Editing a nanobody against a Streptomyces lipocalin-family protein

The target was a lipocalin/fatty-acid binding family protein, or possibly one domain of it, from an unclassified Streptomyces: MAEDIPHLIGKFELTSPEHYDAYLGAVGMGLAQRSLAVSAAPVDEFTATATGYRLRVRTALRTIIQEFELGVGFGWKNEAELDAKTTFTGSGDQGLVEVDLLDGGGAITVLWTPAPQGMTKVFSFGGATFTCAYKRIG

The starting binder was a nanobody (VHH): QVQLQESGGGLVQPGGSLRLSCAASGDISSIDLMGWYRQSPGKQRELVATIDSGGGTRHVYSVKGRFTISRENAKNAWYLQMNSLKPEDTGVYYCHAIDDSNEDSWGQGTQVTVSS

Co-folded model of the target and the binder:
């Protein structure tokens, strides 16, 4: 089993809800849904599996669970409910890159980067970026 | 704990169809994700498709448009409809479930063989 993202395994709690809210707004999520999605400190959890990885994103709006292998693309609705072809690949700094190619055109790029006490997620969409900070809670 | 049992595998010609079924029993109210994996001889098990408790589906690109995962809540079952089958789809297909504590459950597997 390849461990290309060892420092991202675990649970991370969002500490910058206003930045995440801004991202969700930029991708078209309505105000009521955004408010719910950022409430109760969303938690991302990575687990290594026998075949790859599992990402669980738990918010007050919904829980999204993805199982994936690095470099193997799949079709799904992303956390903003946009239809996408998605691929996860390892970064050269032990991070993770997600690319979502949207059905309507355009792309979202998400860079997960380990940090001493947590991680950051940098969303890129439409020429804008949104940096969200997370603290490790497990 | 959750127990899973697959059925519906078999031998089929290229271009044919099969429908796999997975029946779940035990503590099924805690299941958050249901899915199908497959494994060819000498290769690692790979993800095929998933369906979550809200009905959202995911299919790996190699089967998208040909395979469809679905769920029947009244029967505590989920299915994989496999159309336009190709020789490279040959393998043992396993149903899979993940509960709200991130615990995996696996079926015993059902053989699918696509050959002329």
């Amino acid at each position: 089993m390849a461990e290309d993202i060892p420092h991202l395994i675990g649970k991370f709690e969002l500490t910058s809800p206003e930045h995440y809210d801004a991202y969700l707004g930029a991708v078209g999520m309505g105000l009521a849904q955004r408010s719910l999605a950022v409430s109760a400190a969303p938690v991302d959890e990575f687990t290594a599996t026998a075949t790859g990885y599992r990402l669980r994103v738990r918010t007050a709006l919904r829980t999204i669970i993805q199982e994936f292998e690095l470099g193997v693309g799949f079709g799904w609705k992303n956390e903003a409910e946009l239809d996408a072809k998605t691929t996860f690949t390892g970064s050269g700094d032990q991070g993770l890159v997600e690319v979502d190619l949207l059905d309507g055109g355009g792309a979202i790029t998400v860079l997960w980067t380990p940090a001493p006490q947590g991680m950051t997620k940098v969303f890129s969409f439409g020429g804008a970026t949104f940096t969200c900070a997370y603290k490790r809670i497990g | 704990q959750v127990q899973l049992q697959e059925s519906g595998g078999g031998l089929v010609q290229p271009g044919g169809s099969l429908r796999l079924s997975c029946a779940a029993s035990g503590d099924i109210s805690s299941i958050d994700l249901m899915g199908w994996y497959r494994q060819s001889p000498g290769k690692q098990r790979e993800l095929v498709a998933t369906i979550d408790s809200g009905g959202g589906t995911r299919h790996v690109y190699s089967v998208k448009g040909r395979f469809t995962i679905s769920r029947e809540n009244a029967k505590n079952a989920w299915y994989l409809q496999m159309n336009s089958l190709k020789p490279e789809d040959t393998g043992v297909y396993y149903c899979h479930a993940i509960d709200d504590s991130n615990e995996d459950s696996w079926g015993q597997g059902t053989q699918v063989t696509v050959s002329s």

The site lay mostly on the target's strands. It included a polar cluster (E45, T47, R54 and R56), a mixed stretch (I65, Q66 and E67), and a run from G73 to K77 containing the aromatic F74 and W76. Numbering is sequential along each chain, without an antibody scheme. All structures and binding outcomes here are predictions, with no experimental measurements behind them.

1. D104S changed a CDR3 aspartate that formed a salt bridge with target R54 but sat near the negative target E67. The mutant was expected to be a stronger binder than the start and became the running best. Serine hydrogen-bonded to R54, probably preserving a useful link while removing the repulsion from E67.

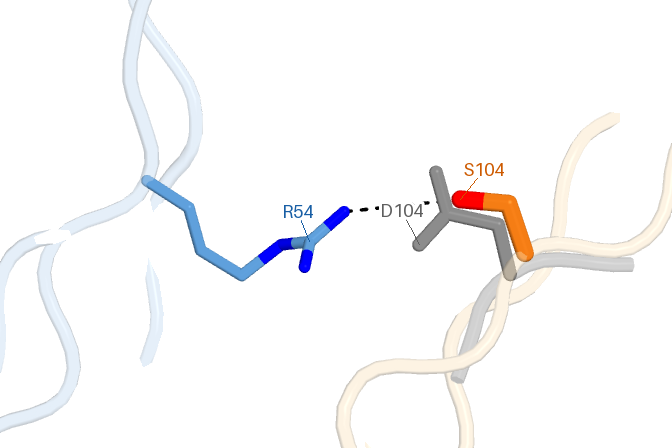
D104S beside target R54, with the old side chain gray, the new one orange and the target residue blue. Each close-up shows one of several predicted models, with close polar atoms joined by dashes; the text follows the consensus of the predictions, so the two can differ.

2. I98L altered a CDR3 isoleucine that rested against target R54 and E67. It was predicted to be severely damaging. No reliable bound arrangement emerged, so contacts could not explain why, though moving the side chain's branch outward may have spoiled a close fit.

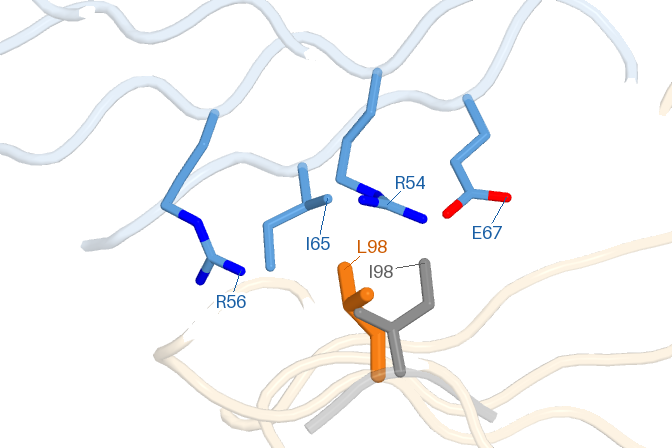
I98L with target R54, R56, I65 and E67.

3. G56Q added a side chain at a CDR2 glycine that had no consistent contact with the target. The edit was predicted to boost binding and joined D104S in the running best. Glutamine lay against target W76 and hydrogen-bonded to the backbone of target K77, while binder Y61 gained contact with target G75. The added reach likely engaged surface that glycine had left unused.

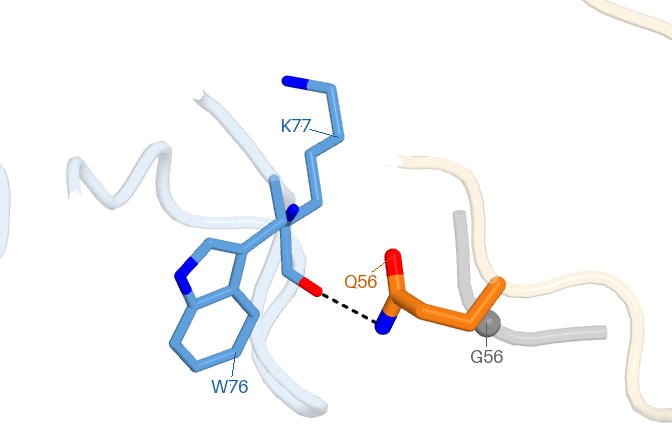
G56Q with target W76 and K77.

4. N102A replaced a CDR3 asparagine that hydrogen-bonded to target T47, R54 and R56, with a further backbone bond to R54. This mutant was expected to be a much weaker binder than the running best. Its placement on the target was uncertain, but alanine's inability to form side-chain hydrogen bonds was a plausible cause.

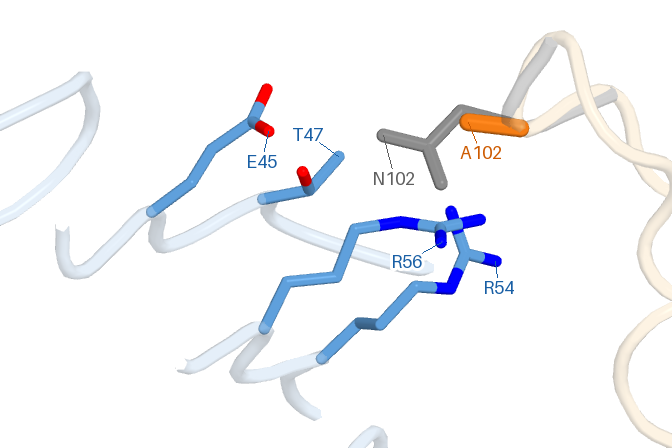
N102A laid onto the earlier design's pose, with target E45, T47, R54 and R56.

5. N102D put a negative charge on that same partner of target T47, R54 and R56. It was predicted to diminish binding, and asparagine stayed. Aspartate kept the T47 bond and formed salt bridges with both arginines, but it also sat near the negative target E45. Elsewhere, contacts shifted, including losses at target F74, G75 and W76. Repulsion and rearrangement may have outweighed the salt bridges.

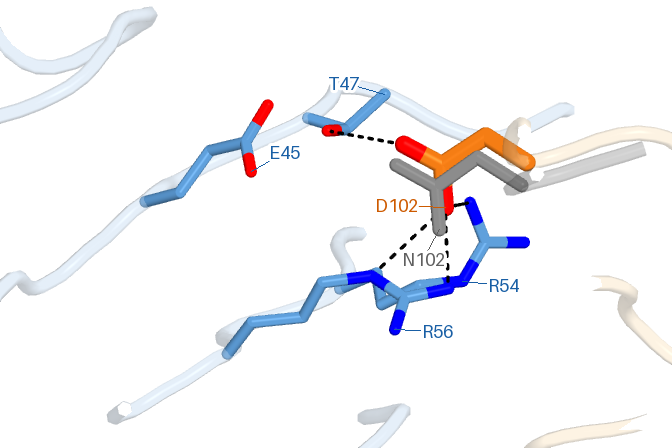
N102D with target E45, T47, R54 and R56.

6. I98V shortened the CDR3 isoleucine lying against target R54 and E67. The edit was predicted to be advantageous and was carried forward with D104S and G56Q. Valine touched target R54 and I65, and binder H96 gained a hydrogen bond to E67. Unlike leucine, valine branches next to the backbone as isoleucine does, so it may have kept a suitable shape while freeing a little room.

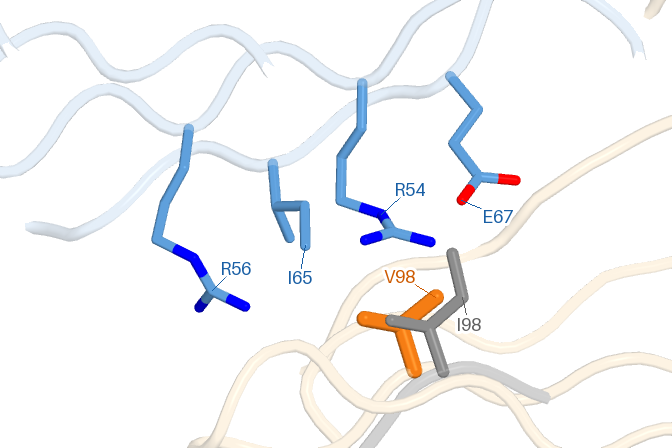
I98V with target R54, R56, I65 and E67.

7. R58Y exchanged a CDR2 arginine that hydrogen-bonded to target Q66 and leaned on both Q66 and F74. Binding was predicted to diminish sharply. Tyrosine touched target Q66, F74 and W76 and bonded to the backbone of target I65, but the Q66 hydrogen bond disappeared and binder Q56 lost contact with W76. A rigid ring was perhaps a poor substitute for arginine's flexible chain and charged tip.

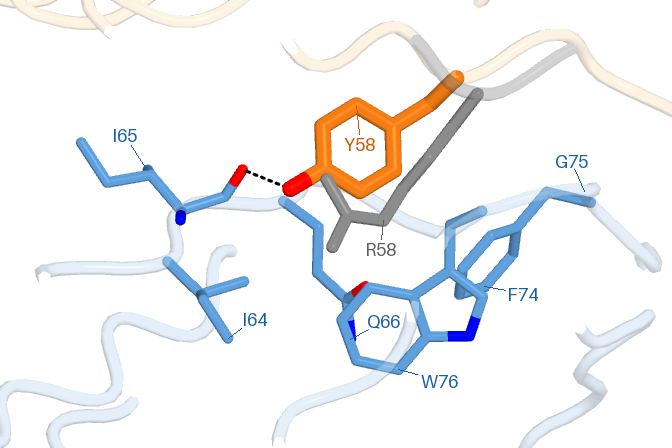
R58Y with target I64, I65, Q66, F74, G75 and W76.

8. L33Y enlarged a CDR1 leucine nestled against target I65 and E67. A far weaker binder was expected. Tyrosine retained both contacts and added a hydrogen bond to E67, yet binder R45, L47 and Q56 lost links to target T51, E69 and W76, respectively. Accommodating the ring may have disturbed the wider interface.

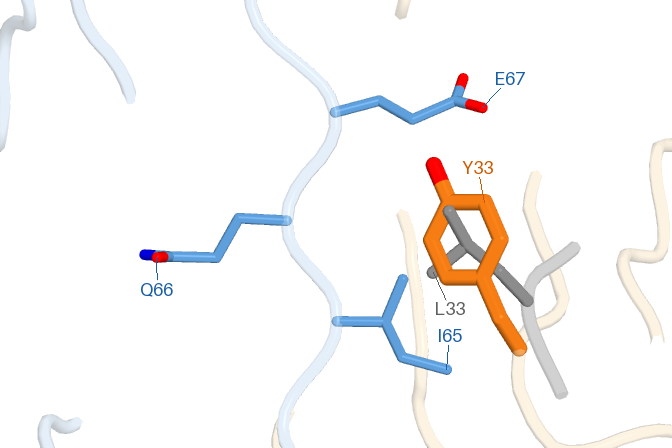
L33Y with target I65, Q66 and E67.

9. D99H changed a CDR3 aspartate whose backbone hydrogen-bonded to target R56. The swap was predicted to be damaging. That bond survived, but binder R45, Y61 and H96 lost contacts with target T51, G75 and E67, respectively. Nothing local explained the result, so the effect may have been indirect, perhaps through loop shape.

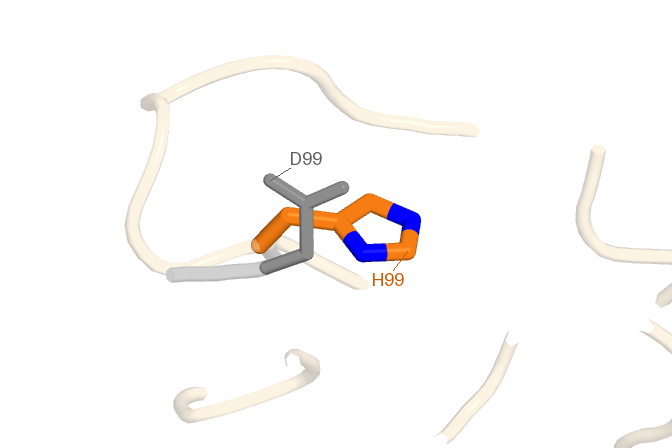
D99H, with no target residue close enough to draw.

10. R58W placed tryptophan where the CDR2 arginine bonded to target Q66 and touched F74. It was predicted to be highly damaging, and arginine remained. The complex could not be modelled with confidence. Together with R58Y, this suggested that aromatic bulk did not suit the position, despite the target's nearby rings.

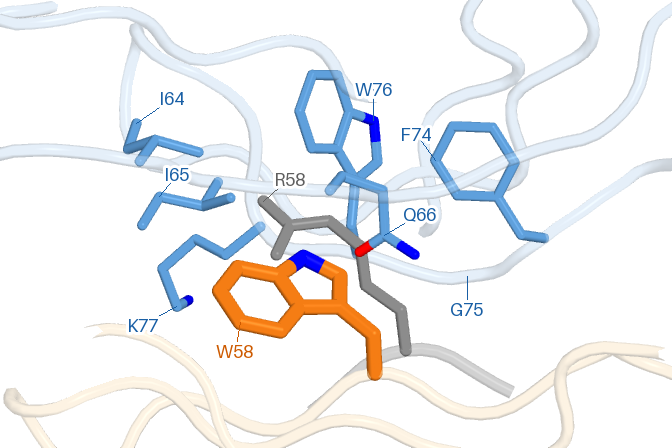
R58W with target I64 to Q66 and F74 to K77.

11. L33S put a small polar residue in place of the CDR1 leucine contacting target I65 and E67. The mutant was expected to be a weaker binder than the running best. Serine touched only I65, and binder H96 lost its bond to E67. It probably offered too little nonpolar surface to fill leucine's space.

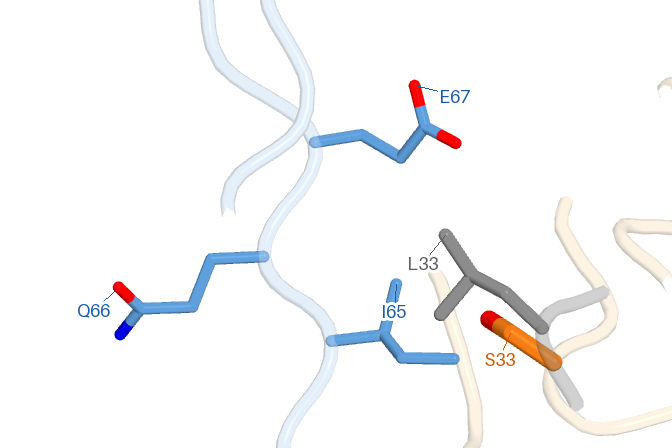
L33S with target I65, Q66 and E67.

12. L33Q gave that same neighbor of target I65 and E67 a longer, polar side chain. This was predicted to diminish binding greatly. Glutamine kept the I65 contact, but both it and binder H96 lost their links to E67, despite some new contacts elsewhere. An amide was likely a poor match for a spot suited to hydrocarbon.

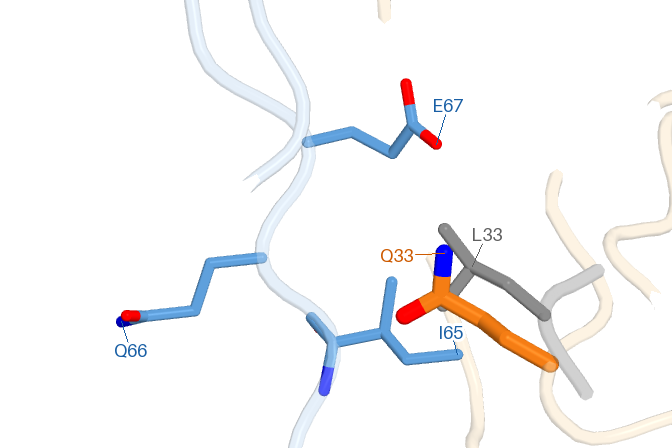
L33Q with target I65, Q66 and E67.

13. S29F introduced a ring at a CDR1 serine with no persistent target contact. The edit was predicted to be tolerated, with essentially no change in binding, and was not carried forward. Phenylalanine found no lasting partner either, presumably because the position lay outside the interface.

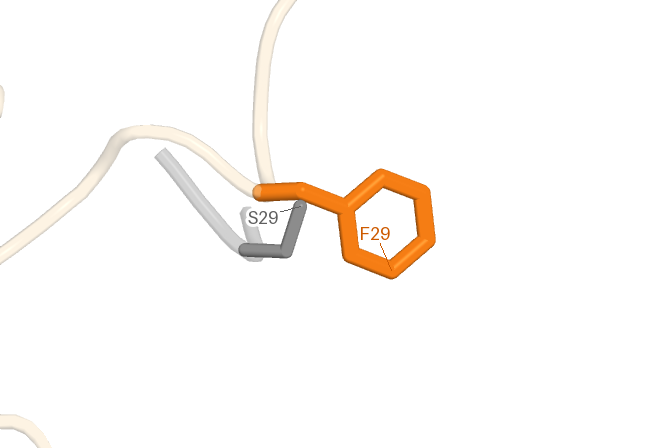
S29F, with no target residue near enough to show.

14. L33W set the largest aromatic side chain where the CDR1 leucine met target I65 and E67. The result was expected to be a much weaker binder. Tryptophan kept both contacts and added a hydrogen bond to the I65 backbone, so the contacts did not account for the outcome. As with tyrosine, excess bulk was a possible cause.

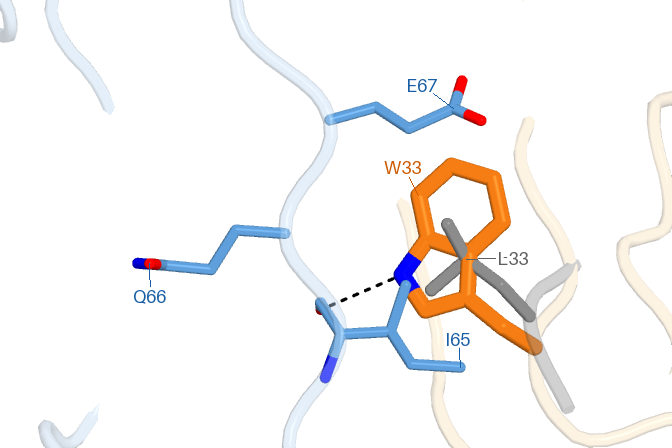
L33W with target I65, Q66 and E67.

15. V98G removed the CDR3 side chain resting on target R54 and I65. The removal was predicted to be damaging, so valine stayed. Glycine only grazed R54, and binder H96 lost its bond to target E67. Trimming this far probably left a gap and may have loosened the loop.

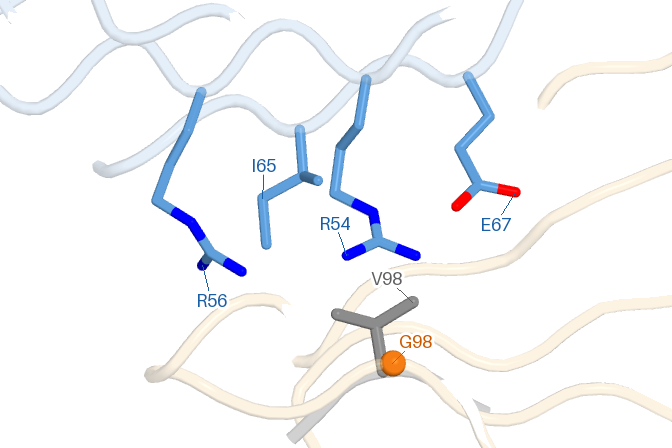
V98G with target R54, R56, I65 and E67.

The overall best design was G56Q+I98V+D104S, which had a confidently modelled interface and was expected to be a far stronger binder than the start: QVQLQESGGGLVQPGGSLRLSCAASGDISSIDLMGWYRQSPGKQRELVATIDSGGQTRHVYSVKGRFTISRENAKNAWYLQMNSLKPEDTGVYYCHAVDDSNESSWGQGTQVTVSS

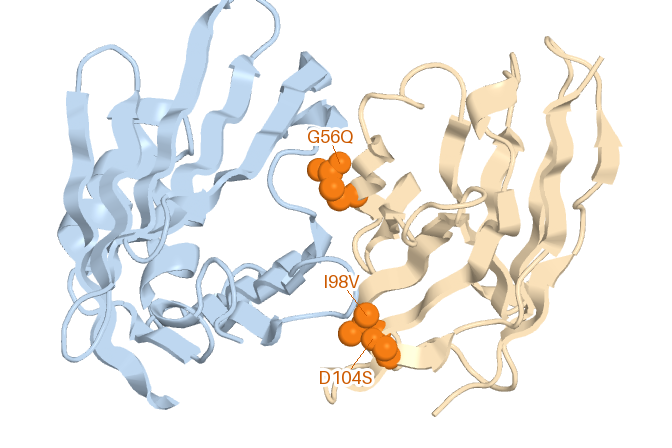
The whole final complex, with the target pale blue, the binder pale orange and side chains differing from the start as orange spheres.

Against this target, the predictions favored neutral hydrogen-bonding residues where positive and negative target charges sat together: binder N102 by T47, R54 and R56, and binder S104 by R54. They favored closely sized hydrophobic residues around target I65, with leucine at binder position 33 and valine at 98. In CDR2, they favored long polar side chains, with Q56 reaching target W76 and K77, and R58 meeting target Q66 and F74. Other modelled links were never edited, including salt bridges from binder D32 and K64 to target R56 and D83, and backbone pairing of binder H59 and Y61 with target G75 and G73.

The predictions disfavored aspartate at binder positions 102 and 104, even though it made salt bridges, and aromatic rings at 33 and 58, even where they formed new hydrogen bonds. They also went against polar replacements at 33, leucine or glycine at 98, histidine at 99 and alanine at 102. A side chain that matched the size and charge of its whole neighborhood tended to fare better than one that simply added a contact.